The target was a transcriptional regulator from Liquorilactobacillus hordei.

Target sequence: MKKSTVRKVEDILRDYPKIDRYIEKLEQKARYAAETTTITIDENKALNAFKKQRDVIDDCLNECSKDTEKIIKELYFKRYPQFTLNGIVENHIVSVGHNKAYQLRNNFIEDVAKGMGLYDL

Starting nanobody, numbered sequentially along the chain: QVQLQESGGGLVQAGGSLKLSCTASGLTRRIFNMGWFRQIARKKREFVASIHVYTDTTNYLDSVKGRFIISRDDAKNTLYLQMNSLKPEDTAVYYCAAVLRSGGTVTESDVDYWGQGTQVTVSS

Predicted complex (target, then binder):
Amino acid sequence: MKKSTVRKVEDILRDYPKIDRYIEKLEQKARYAAETTTITIDENKALNAFKKQRDVIDDCLNECSKDTEKIIKELYFKRYPQFTLNGIVENHIVSVGHNKAYQLRNNFIEDVAKGMGLYDL
Amino acid sequence: QVQLQESGGGLVQAGGSLKLSCTASGLTRRIFNMGWFRQIARKKREFVASIHVYTDTTNYLDSVKGRFIISRDDAKNTLYLQMNSLKPEDTAVYYCAAVLRSGGTVTESDVDYWGQGTQVTVSS
């Protein structure tokens, strides 16, 4: 998988903690549109994109191992990560070695890329 | 079947503190959000607090911000609500709630599983 595709998926994962807030804001705006505010075409596209990103990541989290979950949570879902991937292994946050930890992270990124229609790019 | 069991309710004087617990069991699907609702007599259940299981993002009812702290122990599948500086208007039946999908602030209709409720009574 291309390095640019990996970076794009990593950015999508880093946005995951914020996506619910953006979706809620846009949905509130949509609910009031007939009374107070009209949602724009660009805001509607953003709403649909955020829902897609959330749904793909939720599905991947629902199916992944606990060690994968710990890696993804530390690297991408924390505002201030304490550990690199090597640090996660060296501090025994997961029960696997370095090579397996890289595989678990890379497989999760690939699964998100597939769900988003970004794979092999 | 997911089951939620609350504990830690009781009688406390105004200004006091209580800590509610909710233990989840029977998990066959992942829970993405957990939270607390409360029901004051004959009113609809009102949202109190929620936490996202994977991101730890929290949301609070405005009237409890700064007084209530939601937290979770993943190893024990247990949700907590630390209630400080309690007021008589906090008197209610408190319900644990679990939601099987992501979302920000949850409504009563979004909840997939409810606990049985625990009474909190704050006396003056």

All structures and effects described here were computed, not measured, and may not reflect real binding.

## Step 1: Y54->F

With Y54->F in the binder's CDR2, predicted binding improved over the starting design. Both rings rested against the target's L61, E69 and F77, so the contacts did not explain the gain, although this partly hydrophobic patch may have favored a ring without a hydroxyl. The variant became the baseline.

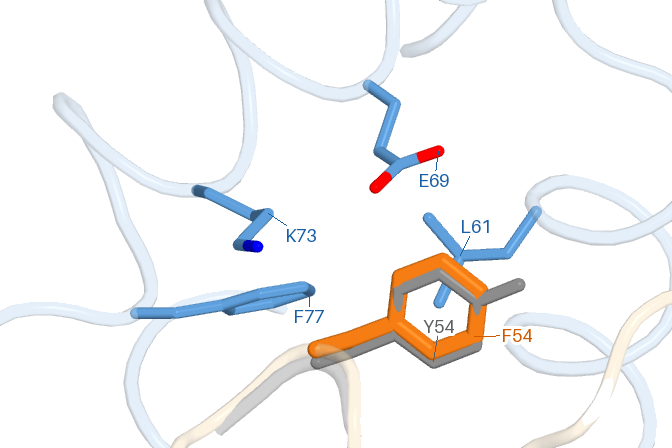
Y54->F beside target L61, E69, K73 and F77, with the old side chain gray, the new one orange and target residues blue. The close-ups each come from a single predicted structure, whose polar contacts are dashed; the text follows the consensus of the predictions, so the two can differ.

## Step 2: F54->L

If adopted, F54->L was expected to hold the target far more weakly than the baseline. Leucine still met target L61 and E69 but no longer reached F77, and the salt bridge from binder D74 to target K66 disappeared. The smaller side chain probably could not span the patch. F54 was retained.

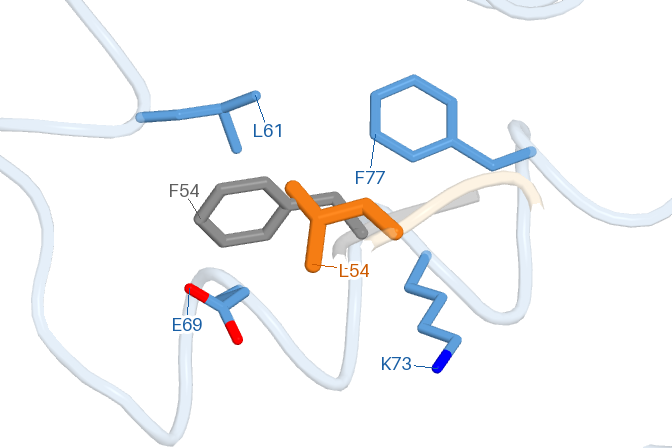
F54->L beside target L61, E69, K73 and F77.

## Step 3: R101->S + S102->Q

R101->S + S102->Q modified CDR3, and predicted affinity fell sharply. Binder R101 had formed a salt bridge with target D59, whereas serine found no lasting partner. Binder S102 had hydrogen-bonded to target Y16 and D58 and lain against R54; glutamine merely leaned on D58. Either loss could have been responsible, and neither mutation was kept.

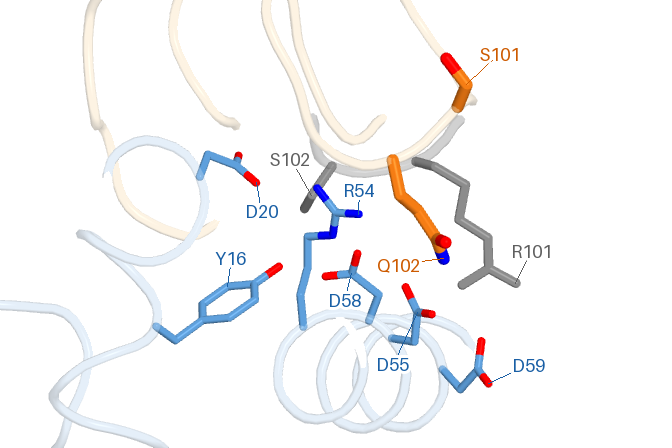
R101->S + S102->Q with target Y16, R54, D58 and D59.

## Step 4: G104->L

The G104->L variant was predicted to bind more tightly than the baseline. Glycine at this CDR3 position had only grazed the target, while leucine settled against its D20, R21 and E24. Charged residues have nonpolar carbons in their side chains, and covering these plausibly supplied the gain. L104 joined the baseline.

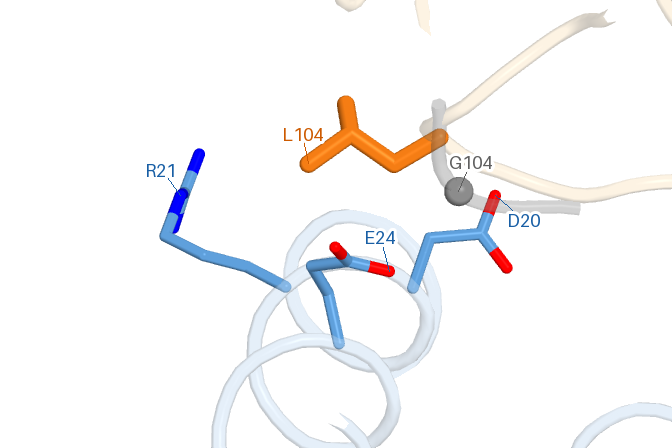
G104->L beside target D20, R21 and E24.

## Step 5: F54->D

In modelled binding, F54->D fell far short of the baseline. Phenylalanine had lain among target L61, E69, K73 and F77, but with aspartate the binder could not be placed reliably. Losing the ring and bringing a negative charge toward E69 were both likely costs. The mutation was discarded.

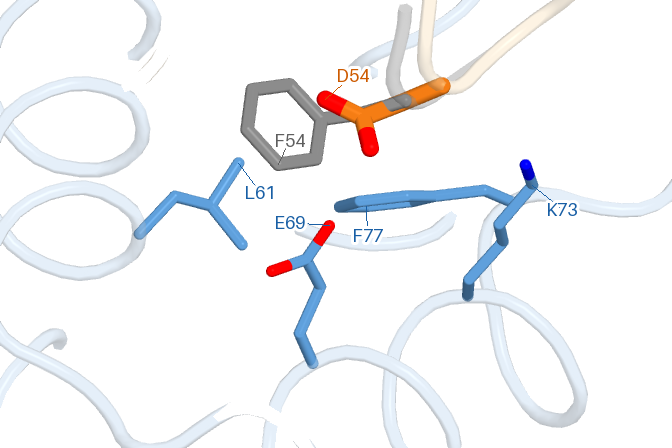
F54->D with target L61, E69, K73 and F77.

## Step 6: F32->Y

With F32->Y in CDR1, predicted binding deteriorated greatly. Phenylalanine had covered target D58, L61 and N62. Tyrosine hydrogen-bonded to the backbone of D58 but left the other two, and binder R30 lost its bond to the backbone of target C64. Accommodating the hydroxyl may have displaced the ring, so F32 stayed.

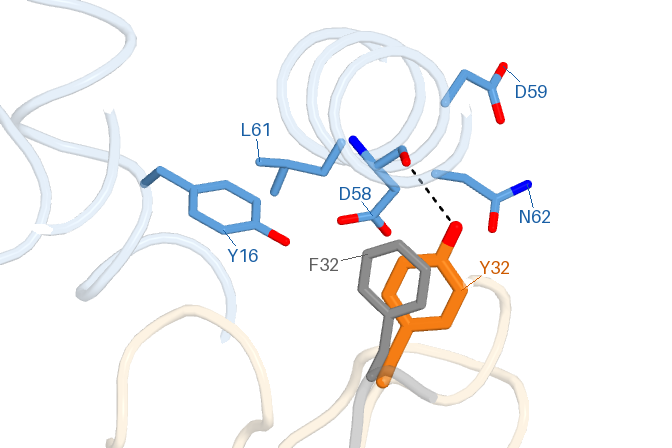
F32->Y beside target D58, L61 and N62.

## Step 7: F32->W

Adopting F32->W was expected to loosen the hold on the target considerably. Tryptophan preserved the contacts with target D58, L61 and N62 and added a hydrogen bond to N62. Elsewhere, however, binder T55 parted from target F77, and binder S102 from target Y16 and R54. The larger ring seemed to fit at its neighbors' expense and was not kept.

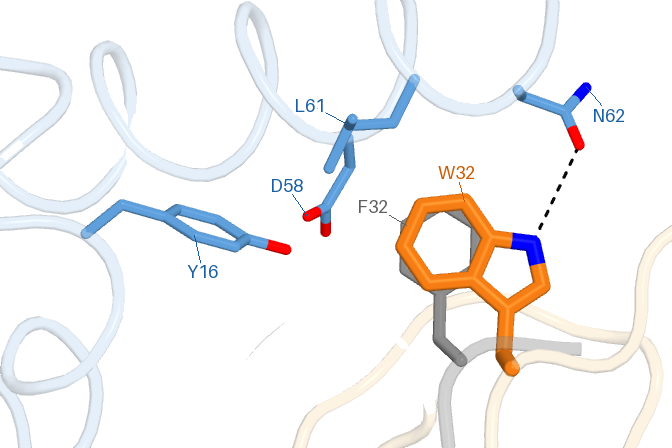
F32->W with target Y16, D58, L61 and N62.

## Step 8: G103->N

When G103->N was introduced into CDR3, computed affinity dropped steeply. The glycine backbone had hydrogen-bonded to target D20, whereas asparagine only brushed D20 and R54. The bond may have required a loop shape most accessible to glycine. The baseline was unchanged.

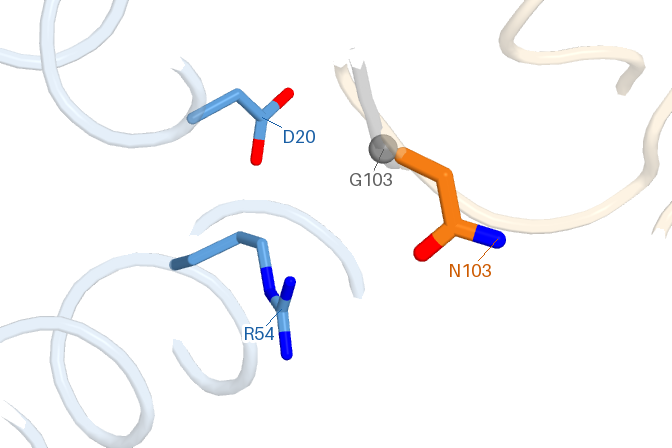
G103->N near target D20 and R54.

## Step 9: F32->R

The F32->R variant was predicted to bind much less tightly than the baseline. Arginine formed a salt bridge with target D58 and hydrogen bonds to its backbone and to N62, but gave up the ring's contact with L61. Binder R29 also displaced R30 as the partner of target C64 and E69. The new polar bonds apparently could not compensate for the lost packing and rearranged loop, and F32 remained.

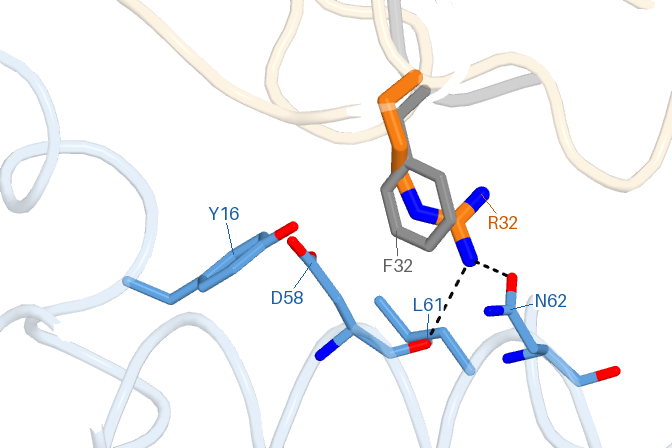
F32->R beside target D58, L61 and N62.

## Step 10: R30->T + L104->N

R30->T + L104->N badly underperformed the baseline in predicted binding, and no dependable arrangement of the complex emerged. Binder R30, in CDR1, had touched target N62, bonded to the C64 backbone and paired with E69, while L104 had covered target D20, R21 and E24. Threonine lacked the reach and charge, and asparagine the nonpolar surface, but their effects could not be separated. Both were dropped.

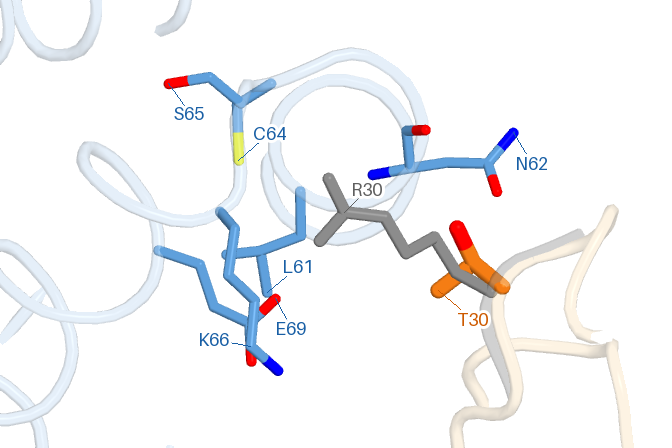
R30->T, with the variant laid onto the earlier design's pose, near target N62, C64 and E69.

## Step 11: F54->I

With F54->I, modelled binding deteriorated markedly. Isoleucine touched target L61 and F77 but not E69 or K73, and binder R30 lost its bond to target C64. Together with the leucine result, this suggested that hydrophobicity alone was insufficient and that the breadth of a ring mattered. F54 stayed.

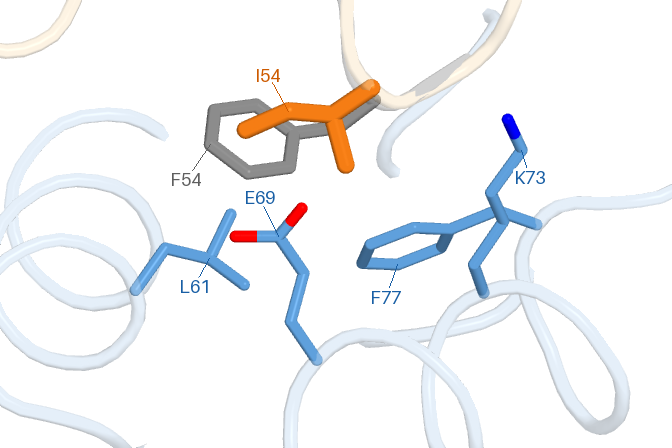
F54->I beside target L61, E69, K73 and F77.

## Step 12: R30->K + T105->V

With R30->K + T105->V adopted, the target was expected to be held more tightly. Lysine preserved arginine's contacts with target N62, C64 and E69 and also hydrogen-bonded to the backbone of L61. In CDR3, threonine had only skimmed target E24, and valine made no consistent contact. A salt bridge appeared between binder D56 and target K73, although it had also arisen in several poorer variants. This step could not apportion the credit, and both mutations entered the baseline.

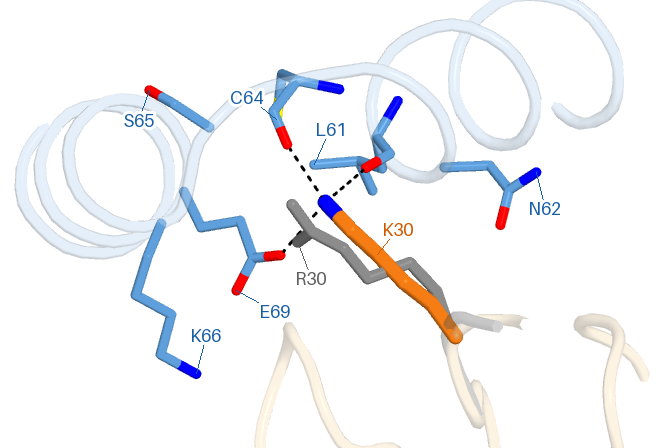
R30->K beside target L61, N62, C64 and E69.

## Step 13: G103->R

G103->R altered the binder's CDR3, and predicted affinity fell. Arginine might have paired with target D20, but instead the backbone bond to D20 was lost and the new positive charge lay near target R54. Extra contacts by binder K30 evidently did not compensate, and G103 was retained.

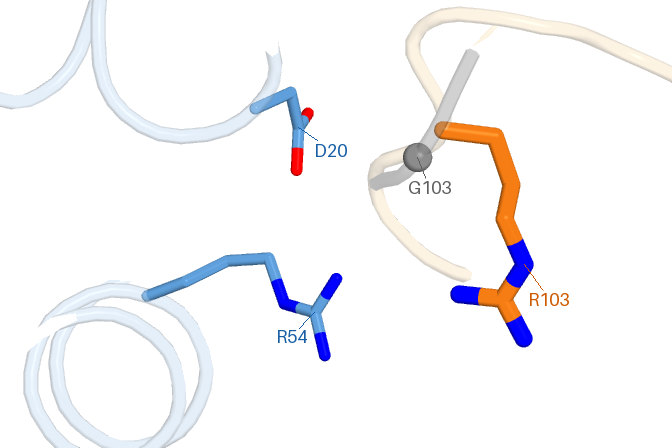
G103->R near target D20 and R54.

## Step 14: G103->P

The G103->P variant bound less tightly than the baseline in the prediction. Proline, which has no backbone NH to donate, made only glancing contact with target D20 and R54. Every replacement for glycine had forfeited the bond to D20, suggesting that the backbone was what counted here. Proline was not kept.

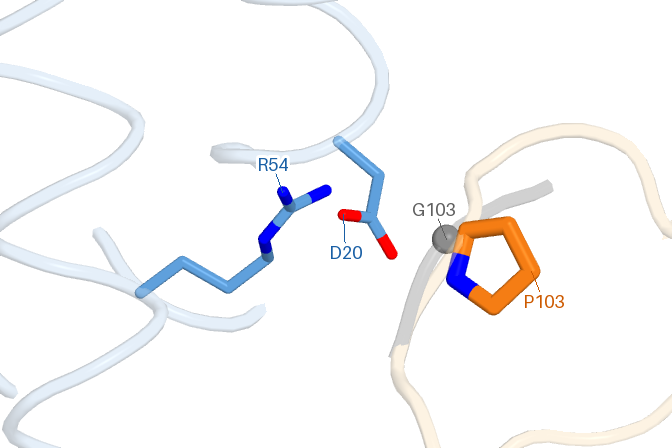
G103->P near target D20 and R54.

## Step 15: H52->R + T55->N

In computed binding, H52->R + T55->N trailed the baseline by a wide margin. In CDR2, histidine had touched and hydrogen-bonded to target Y16, while threonine had nestled against Y16, P17 and F77. Arginine turned to a salt bridge with target D20, and asparagine scarcely reached P17. Binder G103 and L104 both lost D20, so the pair probably disturbed CDR3 as well as abandoning Y16. Neither was carried forward.

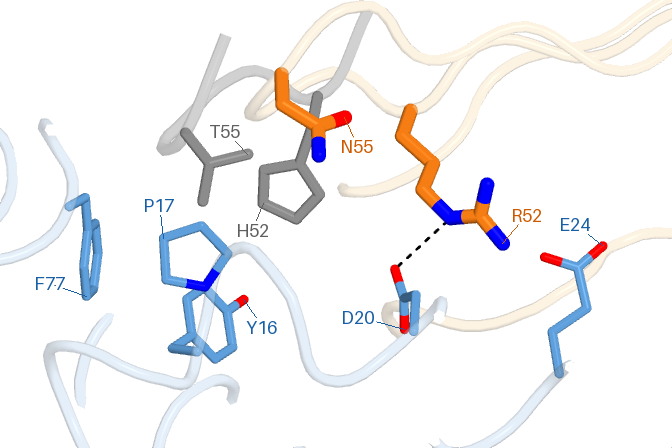
H52->R + T55->N with target Y16, P17, D20 and F77.

## Step 16: V53->A

With V53->A in CDR2, predicted binding held about steady. Valine and alanine were both only marginally in touch with target K73, so trimming the side chain probably removed little of value. The baseline kept V53.

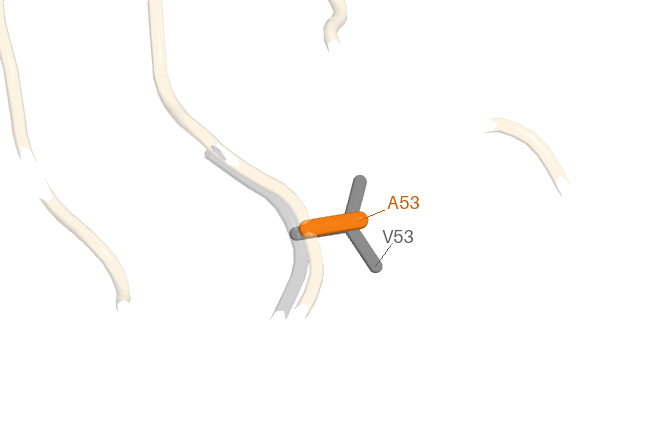
V53->A, with no target residue close enough to be drawn.

## Step 17: K30->T + T55->M

If adopted, K30->T + T55->M was expected to weaken the hold severely, and the model gave no trustworthy placement. Threonine was presumably unable to replace lysine's bonds to target L61, C64 and E69, while methionine may have crowded the site of binder T55 against target Y16, P17 and F77. Both variants with T30 had lost a reliable pose, but each carried a second mutation, so the cause stayed uncertain. The pair was discarded.

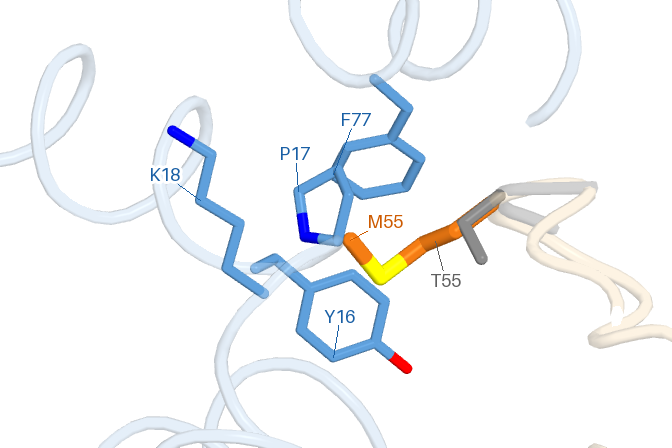
T55->M, with the variant laid onto the earlier design's pose, near target Y16, P17 and F77.

## Step 18: K30->R

K30->R restored the original residue, and predicted affinity declined. Arginine made the same contacts as lysine with target L61, N62, C64 and E69. However, binder F32 lost target N62, and binder D74 came close to the like-charged target E69, so the bulkier group may have shifted the fit. This reversal isolated an advantage for lysine, which was retained.

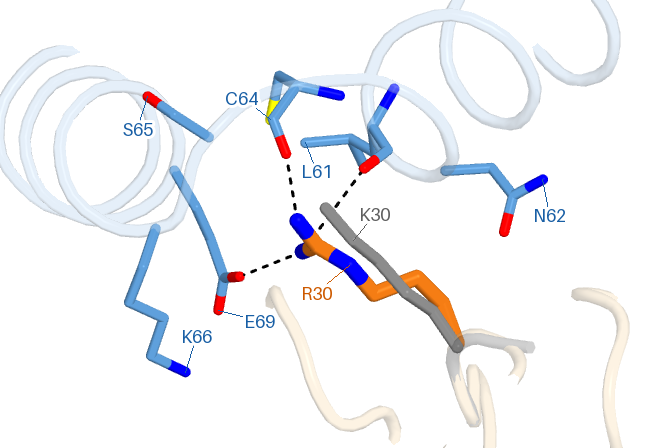
K30->R beside target L61, N62, C64 and E69.

## What the predictions favored

The best design came from step 12 and carried R30->K + Y54->F + G104->L + T105->V. It had a confidently modelled interface and was predicted to bind far better than the starting nanobody.

Final sequence: QVQLQESGGGLVQAGGSLKLSCTASGLTRKIFNMGWFRQIARKKREFVASIHVFTDTTNYLDSVKGRFIISRDDAKNTLYLQMNSLKPEDTAVYYCAAVLRSGLVVTESDVDYWGQGTQVTVSS

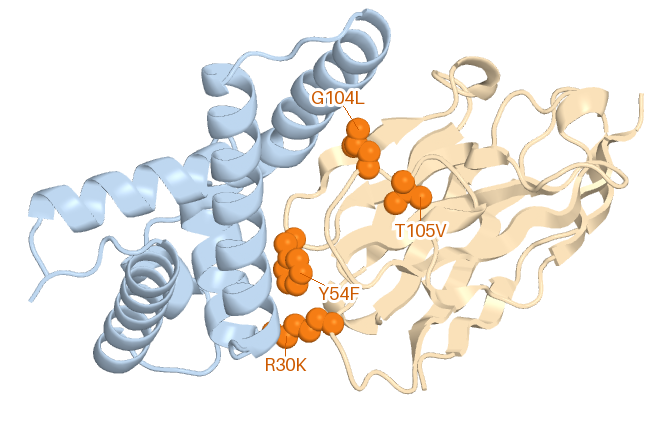
The whole final complex, with the target pale blue, the binder pale orange and the side chains that differ from the start as orange spheres.

On this largely helical surface, the predictions favored phenylalanine at binder positions 32 and 54, on either side of contacts with target L61. Position 30 was best served by lysine, which reached target E69 and the backbone of L61 and C64. CDR3 did best with glycine at 103, bonding to target D20, and leucine at 104, covering D20 and E24. Binder H52, T55 and S102 around target Y16, along with R101, appeared worth preserving, although they were changed only in pairs. Position 53 tolerated alanine, and V105 had no demonstrated benefit of its own.

The changes to avoid were aliphatic or acidic residues at binder position 54, larger or more polar residues at 32, and replacements for glycine at 103. New hydrogen bonds and salt bridges did not improve predicted binding when they came at the cost of existing packing.